Q: The target is the Coenzyme Q-binding protein COQ10 START domain-containing protein from a SAR86 cluster bacterium, and the binder is an antibody Fv, with VH written as HC and VL as LC. Residues are numbered sequentially along each chain. How does the starting design sit on the target?
Target sequence: MPSNFNYEEFIAKDSKEVFELISNFEDYKNFLPGCTDSEILSRTKDYDIGRLNFNFFNKDYFIESRNSKMPTELNIKQLKGPFNSLDASWKVVEKDLGCLVIFSVEFNAPILLRPFMQQSLIDTFASKFISAFLKKVS
Starting design: VH: DVQLQESGPSLVKPSQTLSLTCSVTGDSITRQSWSWIRKFPGNRLEYMGYVSSSGKAHYNPSLKSRISITRDTSKNQYYLDLNSVTTEDTATYYCANGLYEYWGQGTLVTVSA VL: DIVLTQSPATLSVTPGNSVSLSCRASQSDVNIVHWYQQKSHESPRLLIKYDLLLESGIPSRFRGRGRGTRFRLSINSVETEDFGMYFCQQDWNHQKTFGGGTKLEIK

In silico complex, binder last:
Amino acid sequence: MPSNFNYEEFIAKDSKEVFELISNFEDYKNFLPGCTDSEILSRTKDYDIGRLNFNFFNKDYFIESRNSKMPTELNIKQLKGPFNSLDASWKVVEKDLGCLVIFSVEFNAPILLRPFMQQSLIDTFASKFISAFLKKVS
Amino acid sequence: DVQLQESGPSLVKPSQTLSLTCSVTGDSITRQSWSWIRKFPGNRLEYMGYVSSSGKAHYNPSLKSRISITRDTSKNQYYLDLNSVTTEDTATYYCANGLYEYWGQGTLVTVSA
Amino acid sequence: DIVLTQSPATLSVTPGNSVSLSCRASQSDVNIVHWYQQKSHESPRLLIKYDLLLESGIPSRFRGRGRGTRFRLSINSVETEDFGMYFCQQDWNHQKTFGGGTKLEIK
């Protein structure tokens, strides 16, 4: 069964500025928990291919993804990584006096990762990632 | 519409440094990763190294003691330096982006006395 | 050292027939490859990335698949423009290697 996590929060800042900070994939190594490297491997007109390296509990993980960037939306689809599948999105919706930031992710974990896929652990890890992004945009 | 073009000498003497330039047009070299690949006589391809969008270089371990890849963002160029060459470094050298969607036309470099 | 073994080294085919080219990795860490074509006097051309993603402008008669450390490139109904060299390539942890290639030639 797929796992998911969804989050929304209002940010009292310009939506374009917030989206530029959230969608700067190469900066993720500077603030995401456990992220040791982030890079764009290639750019095309329609999407980029990116790579993120993580170290958690002295184990290295890599995710390579198709990143599709639209004016207010970033979609990230795993192409190579530790999950059977992973699809994430960021949306930033302009609002009066700020913007609404919307994050969602859906993924299927392999059997080897199943002990970490309890909803409480998913919520904990996702909250740490979200907190890092929120700190970046404040 | 990204284009890459290799330039440099076609003949290098053993023990010298092979130096090549890749000129990129159609996008800034800071926006993605850029690679050097070579093809030996006999159709064997070898990854040599790449420079990331942030300017960090990564090298094939077999070449790590002899290779340097750098870039000049103001000229939109990146470079290959291969030290202490031998006749076994005779190959066609290509530049390419990070996942090799775009390739230069290649330049043959012969190493001989 | 990660080795990609391509087989056969040469494959002769009559246009209109279908073929399958094989690529095998020496280590279980390698579970995805990319595929390239190189015709005489041309630069290599990316066909398929991440086992199965067809690059823009590549005909749908090309198809990739992978299971474990074994990978295949299929060409349905080979056309005369398909003759040339084919390479698989892996990219595990910044360590990129190419296979030795398969030459696809007219029978």
């Amino acid at each position: 069964m797929p796992s998911n996590f969804n989050y929304e929060e209002f940010i009292a800042k310009d939506s374009k500025e917030v989206f530029e900070l959230i969608s700067n994939f190469e900066d993720y190594k500077n603030f995401l928990p456990g992220c040791t490297d982030s890079e764009i491997l290639s750019r095309t007109k329609d999407y980029d291919i990116g790579r993120l390296n993580f170290n958690f509990f002295n184990k290295d993980y890599f995710i390579e993804s198709r990143n599709s960037k639209m004016p207010t939306e970033l979609n990230i689809k795993q192409l190579k990584g530790p999950f059977n599948s992973l699809d994430a999105s960021w949306k930033v919706v302009e609002k009066d006096l700020g913007c609404l930031v919307i994050f969602s992710v859906e993924f299927n974990a392999p059997i080897l990762l199943r002990p970490f896929m309890q909803q409480s652990l998913i919520d904990t890890f996702a909250s740490k990632f979200i907190s890092a992004f929120l700190k970046k945009v404040s | 519409d990204v284009q890459l073009q290799e330039s440099g000498p076609s003949l290098v003497k053993p023990s010298q440094t092979l130096s090549l330039t890749c000129s990129v047009t159609g996008d800034s070299i800071t926006r993605q990763s850029w690679s050097w690949i070579r093809k030996f006589p006999g159709n064997r391809l070898e990854y040599m190294g790449y420079v990331s969008s942030s300017g960090k270089a990564h090298y094939n371990p077999s070449l790590k003691s002899r290779i340097s890849i750098t870039r000049d963002t103001s000229k939109n160029q990146y470079y290959l330096d291969l030290n202490s060459v031998t006749t076994e470094d005779t190959a066609t050298y290509y530049c390419a982006n990070g996942l090799y969607e775009y390739w230069g036309q290649g330049t043959l470099v012969t190493v001989s006395a | 050292d990660i080795v990609l073994t391509q087989s056969p080294a040469t494959l002769s085919v009559t246009p209109g027939n279908s073929v399958s080219l094989s690529c095998r990795a020496s280590q279980s860490d390698v579970n995805i490859v990319h595929w390239y074509q190189q015709k005489s006097h041309e630069s290599p051309r990316l066909l398929i990335k991440y086992d199965l993603l067809l690059e823009s402008g590549i005909p749908s008669r090309f198809r990739g698949r992978g299971r474990g450390t074994r990978f295949r490139l299929s060409i349905n109904s080979v056309e005369t423009e398909d003759f040339g060299m084919y390479f698989c390539q892996q990219d595990w942890n910044h360590q990129k290697t190419f296979g030795g290639g398969t030459k696809l030639e007219i029978k």

A: HC lies along the target strand from D37 to R43. In CDR-H1, R31 and Q32 meet R43, while S33 bonds with I40 and packs on L41. In CDR-H2, Y50 hydrogen-bonds to E39, S53 to E26, and K56 forms a salt bridge with D37. In CDR-H3, G98 pairs backbone to backbone with L41, L99 packs on L41, S42 and I49, and E101 hydrogen-bonds to S42. LC covers the neighboring surface: Y50 packs on I49, E64, L79 and K80 and hydrogen-bonds to E64, I32 packs on K80, L53 on L79, K49 meets Y47, and D91 and H94 both reach R51. These structures, and every change in binding discussed here, are computed, not measured in a lab.

Q: The first mutation is HC E101R, in CDR-H3. E101 hydrogen-bonds to the target's S42. What does reversing its charge do?

A: E101R is predicted to weaken binding by a large margin, so the starting design remains the parent. The model finds no reliable placement for R101, so its new contacts can't be read. A likely reason is that a longer, positively charged side chain doesn't fit where E101 met a small polar residue.

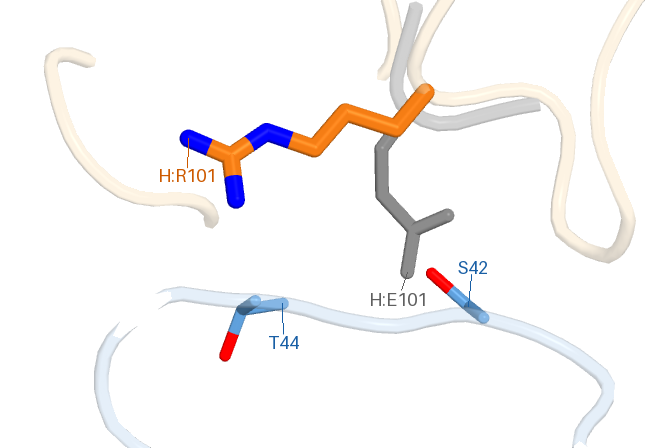
HC E101R, with the old side chain in gray, the new one in orange, and the target's S42 and T44 in blue. Only one of the repeated predictions is pictured each time, with dashes for its possible hydrogen bonds; a bond that most other predictions lack is treated as absent in the text.

Q: Next is HC S33Y, in CDR-H1. S33 makes two kinds of hydrogen bond to I40, one backbone to backbone and one from its side chain to the target's backbone, and it packs on L41. Does a large aromatic ring help here?

A: The predicted effect is strongly negative, and the parent is unchanged. Y33 has no dependable modelled position. S33 sits tight against the target strand, so the bulk of tyrosine is probably too much for the space.

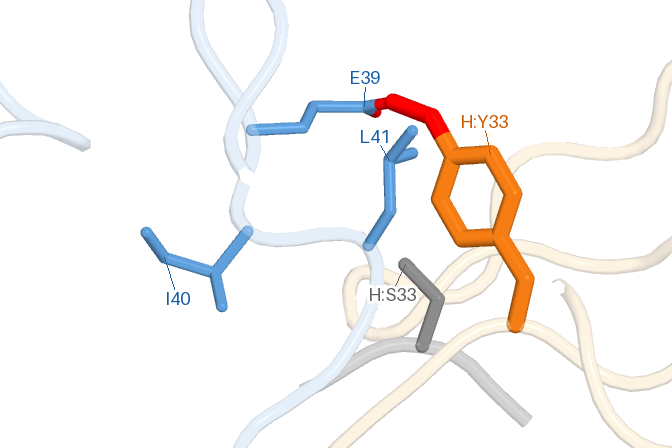
HC S33Y beside the target's E39, I40 and L41.

Q: The following design combines three mutations: HC G98V, LC K49G and LC Y50W. G98 pairs with the backbone of L41, K49 hydrogen-bonds to and packs on Y47, and Y50 packs on I49, E64, L79 and K80 while hydrogen-bonding to E64. How does the set fare?

A: It is expected to be a much weaker binder than the parent, which stays in place. None of the three new residues is placed with confidence. The loss can't be assigned to one of them, though G98V adds bulk at a close backbone pairing and K49G removes a whole side chain, and either could plausibly hurt.

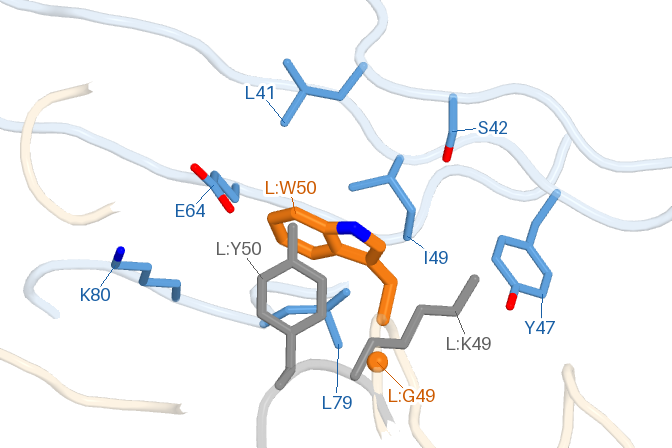
LC Y50W and K49G laid onto the parent's pose, with the target's L41, S42, Y47, I49, E64, L79 and K80.

Q: Now a single mutation in CDR-L3, LC D91S. D91 forms a salt bridge with R51 and a backbone hydrogen bond to K80, but it also sits close to E64, which carries the same charge. Is it worth keeping?

A: The calculation sees almost no difference, so D91S is not carried forward. S91 makes only slight contact with K80, and two contacts elsewhere disappear: HC K56 with D37 and LC H94 packing on R51. One inference is that losing the salt bridge is offset by removing a negative charge from beside E64.

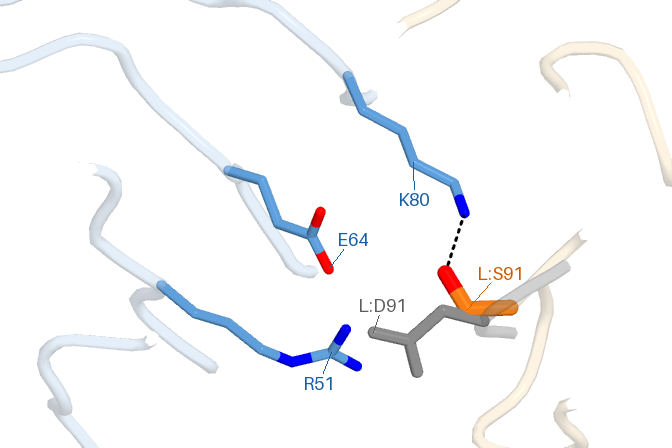
LC D91S near the target's R51, E64 and K80.

Q: D91S returns in the next design, joined by HC H58Y and LC H94R. H58, in CDR-H2, has no steady contact with the target, while H94, in CDR-L3, hydrogen-bonds to and packs on R51. What happens with all three?

A: This design is favored by the calculation, a plain improvement, and it becomes the new parent. Y58 hydrogen-bonds to D37. R94 forms salt bridges with D37 and E39 and a hydrogen bond to N53, despite lying near the like-charged R51. S91 keeps the backbone bond to K80, and HC S53 gains a hydrogen bond to the backbone of I40. The new contacts to acidic D37 and E39 probably contribute, but the three mutations are not separated.

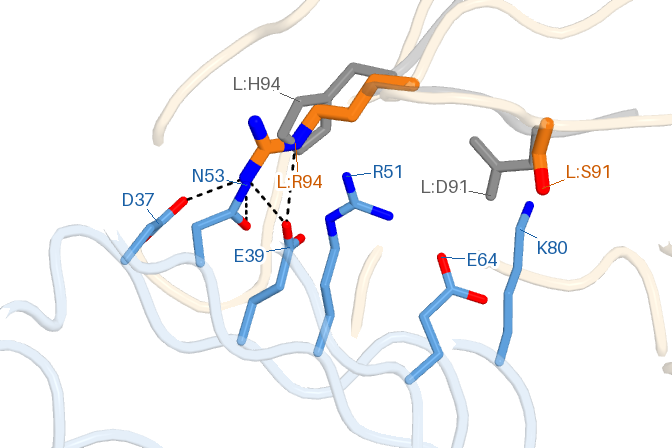
LC H94R and D91S with the target's D37, E39, R51, N53, E64 and K80.

Q: On that parent comes LC I32N, in CDR-L1. I32 packs its greasy side chain on K80. What does a polar residue do instead?

A: I32N is expected to enhance affinity greatly, and this design is now the parent. N32 hydrogen-bonds to the backbone of L79 and bonds to K80 through both backbone and side chain. Nearby, V30 gains a backbone hydrogen bond to K80, N31 packs on K80, and W92 packs on F62, while S91 gives up its backbone bond to K80. Asparagine probably suits this spot because it can hydrogen-bond where isoleucine's side chain cannot.

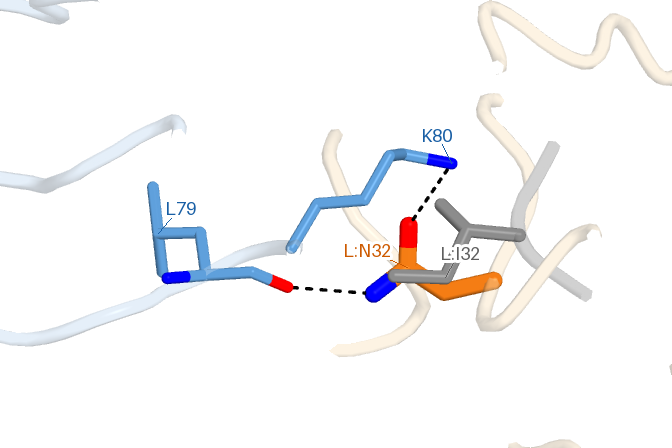
LC I32N at the target's L79 and K80.

Q: LC R94Y then changes the arginine that arrived two designs earlier. R94 bridges D37 and E39 and lies close to R51. Can tyrosine take its place?

A: Binding is predicted to weaken sharply, and the parent holds. Y94 has no trustworthy placement. Tyrosine carries no positive charge to pair with D37 and E39, which is the likeliest reason.

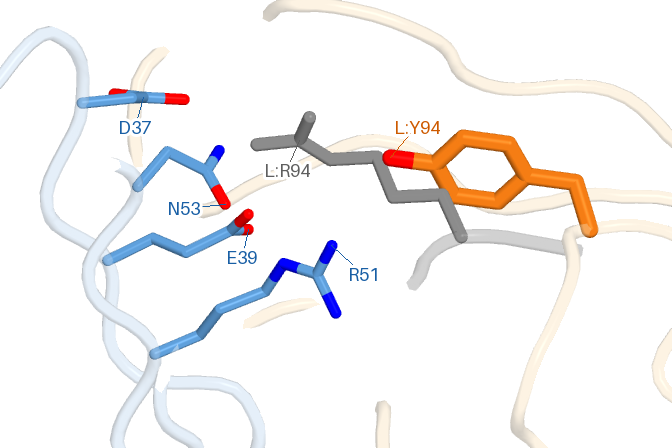
LC R94Y with the target's D37, E39, R51 and N53.

Q: Another triple follows: HC S33T, LC Y50F and LC R94E. In the parent, S33 hydrogen-bonds to E39 and I40, pairs with the backbone of I40 and L41, and packs on L41. Y50 packs on I49, E64, L79 and K80 and hydrogen-bonds to E64, and R94 bridges D37 and E39. What is the verdict?

A: It is strongly disfavored by the calculation, and the parent stands. No new residue is confidently positioned. R94E puts a negative charge near two acids, a probable problem, but the design can't show how much S33T or the lost hydroxyl of Y50F adds.

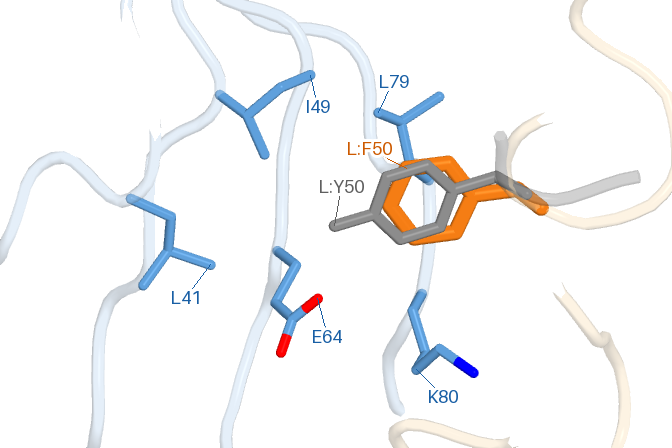
LC Y50F laid onto the parent's pose, with the target's L41, I49, E64, L79 and K80.

Q: The next three mutations are all in HC: R31E, E101S and Y102E. R31 packs on R43 and bonds to it through its backbone, with two like charges close together. E101 hydrogen-bonds to S42, and Y102 makes only slight contact with R43. Does easing the charge clash pay off?

A: Not in this combination, which is expected to be a far weaker binder, so the parent is kept. E31 does gain a salt bridge with R43 and keeps its other contacts. However, S101 only grazes S42, E102 has no steady contact, and S33 loses its side-chain bond to I40 and its contacts with L41. The weakened contacts around S42 and L41 may outweigh the new salt bridge, but the mutations are not separated.

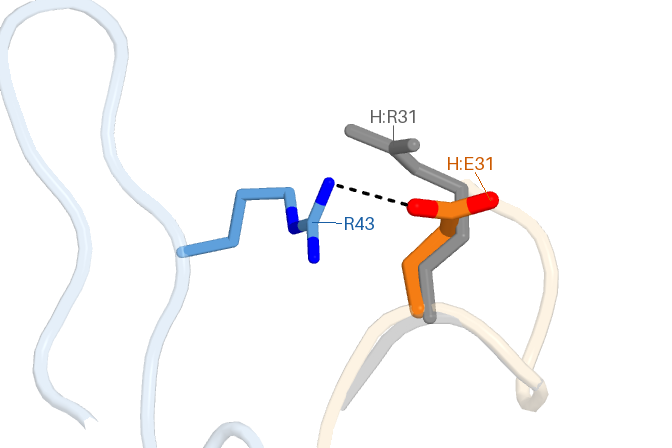
HC R31E facing the target's R43.

Q: LC Y50T tests CDR-L2 alone. Y50 packs on I49, E64, L79 and K80 and hydrogen-bonds to E64. Is a small polar residue enough?

A: Affinity is expected to fall steeply with Y50T, leaving the parent as it was. T50 has only light contact with E64, L79 and K80. D51 gains a salt bridge with R66 and S91 regains its backbone bond to K80, yet V30 and N32 lose their backbone bonds to K80, and N32 also loses L79. Threonine is probably too small to cover the surface that tyrosine fills.

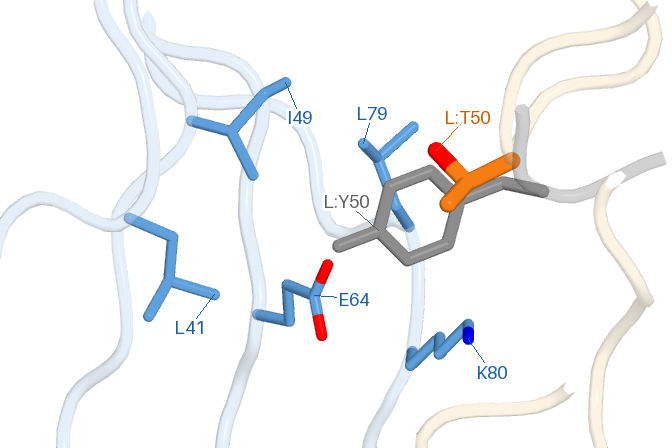
LC Y50T with the target's L41, I49, E64, L79 and K80.

Q: Three neighbors in CDR-L3 change together next: LC W92M, N93D and R94E. W92 packs on F62 and K80, N93 bonds to R51 through backbone and side chain and packs on F62, and R94 bridges D37 and E39. How does the loop cope?

A: The predicted effect is heavily negative, and the parent remains. M92 still packs on K80 but loses F62, while D93 and E94 have no steady contact at all. S91 regains its backbone bond to K80, but V30, N31 and N32 each lose a contact in CDR-L1. Placing a negative charge near D37 and E39 is a likely contributor, though not one this design isolates.

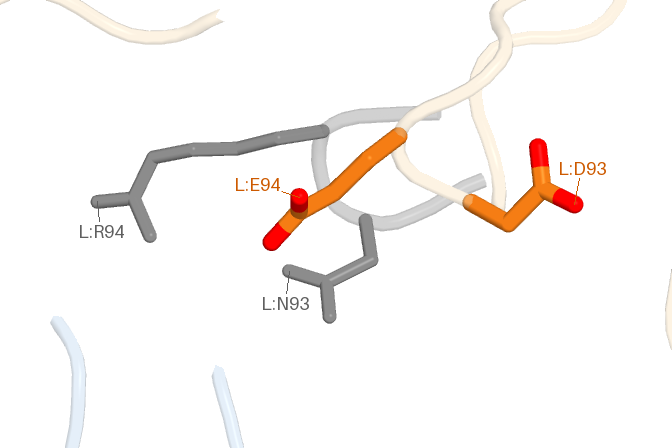
LC R94E and N93D, with the old binder laid onto the new pose and no target residue close enough to be drawn.

Q: Position 50 of LC changes again, this time to arginine: Y50R. The tyrosine's contacts are the same as before, with I49, E64, L79 and K80. Could a positive charge exploit E64?

A: Y50R is predicted to be a much weaker binder, so it is not adopted. The model gives no reliable position for R50. Arginine lacks the aromatic ring that packs here and brings a positive charge near K80, which probably costs more than any attraction to E64 returns.

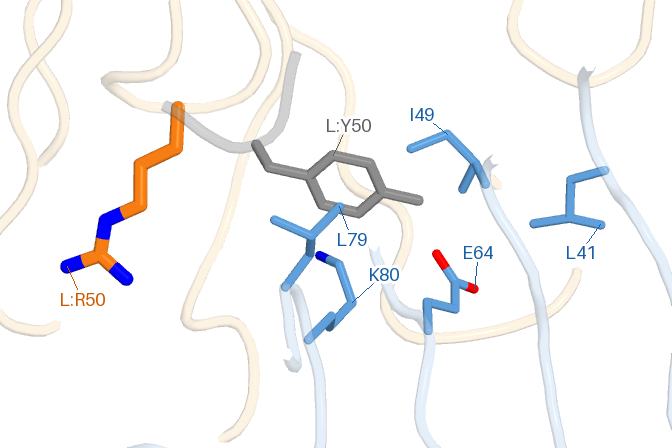
LC Y50R laid onto the parent's pose, with the target's L41, I49, E64, L79 and K80.

Q: The next design joins HC Q32W with LC N31L and N93V. Q32 packs on S42 and hydrogen-bonds to the backbone of R43. N31 packs on K80 and hydrogen-bonds to the backbone of G81, and N93 bonds to R51 and packs on F62. Do three greasier residues help?

A: They are predicted to weaken binding severely, and the parent is retained. None of the new side chains settles into a confident position. All three replaced residues use polar side chains to hydrogen-bond with the target, and losing those bonds together is a plausible cause, with no way to rank them.

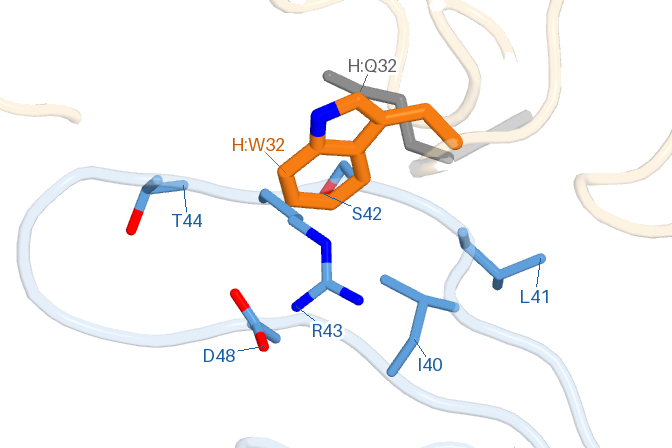
HC Q32W laid onto the parent's pose, with the target's I40, L41, S42, R43, T44 and D48.

Q: HC L99I is a subtle change in CDR-H3. L99 packs on L41, S42 and I49. Does the branched shape matter?

A: Hardly at all: predicted binding is about level with the parent, and the mutation is not carried forward. I99 still packs on L41 and I49 but no longer on S42. The two side chains are similar in size and greasiness, which probably explains the small effect.

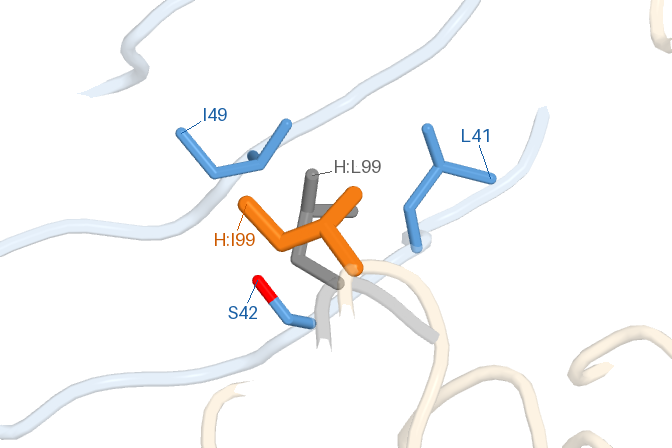
HC L99I against the target's L41, S42 and I49.

Q: Which design is the best overall?

A: It is the parent that gained LC I32N. It carries HC H58Y and LC I32N, D91S and H94R, and is predicted to bind far more strongly than the starting design.
Best design: VH: DVQLQESGPSLVKPSQTLSLTCSVTGDSITRQSWSWIRKFPGNRLEYMGYVSSSGKAYYNPSLKSRISITRDTSKNQYYLDLNSVTTEDTATYYCANGLYEYWGQGTLVTVSA VL: DIVLTQSPATLSVTPGNSVSLSCRASQSDVNNVHWYQQKSHESPRLLIKYDLLLESGIPSRFRGRGRGTRFRLSINSVETEDFGMYFCQQSWNRQKTFGGGTKLEIK

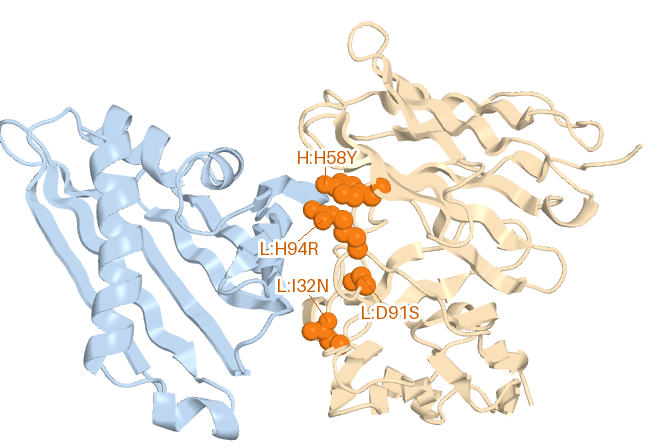
The whole complex, with the target in pale blue, the binder in pale orange, and the side chains that differ from the start as orange spheres.

Q: What, then, does this target want from a binder?

A: The predictions favor an LC that answers K80 and the acids D37 and E39. Position 32 wants a polar side chain, with asparagine far ahead of isoleucine. Position 94 wants a positive charge: tyrosine alone is much worse than arginine, and glutamate fails in both combinations that include it. Position 50 wants tyrosine, since threonine and arginine each fail alone, while tryptophan and phenylalanine fail only in company and are less clearly ruled out. Position 91 tolerates serine.

On HC, position 33 should stay small, because tyrosine fails alone; threonine is untested by itself. Position 101 favors glutamate over arginine, with serine unresolved. Position 99 needs a greasy side chain, and leucine or isoleucine serves. Y58 is worth keeping for its contact with D37, though its own share of the gain is unknown. HC Q32 and LC N31 and N93 make polar contacts that are best preserved, with the caution that they were only changed together. Above all, avoid bulk against the I40 and L41 strand and negative charge facing D37 and E39.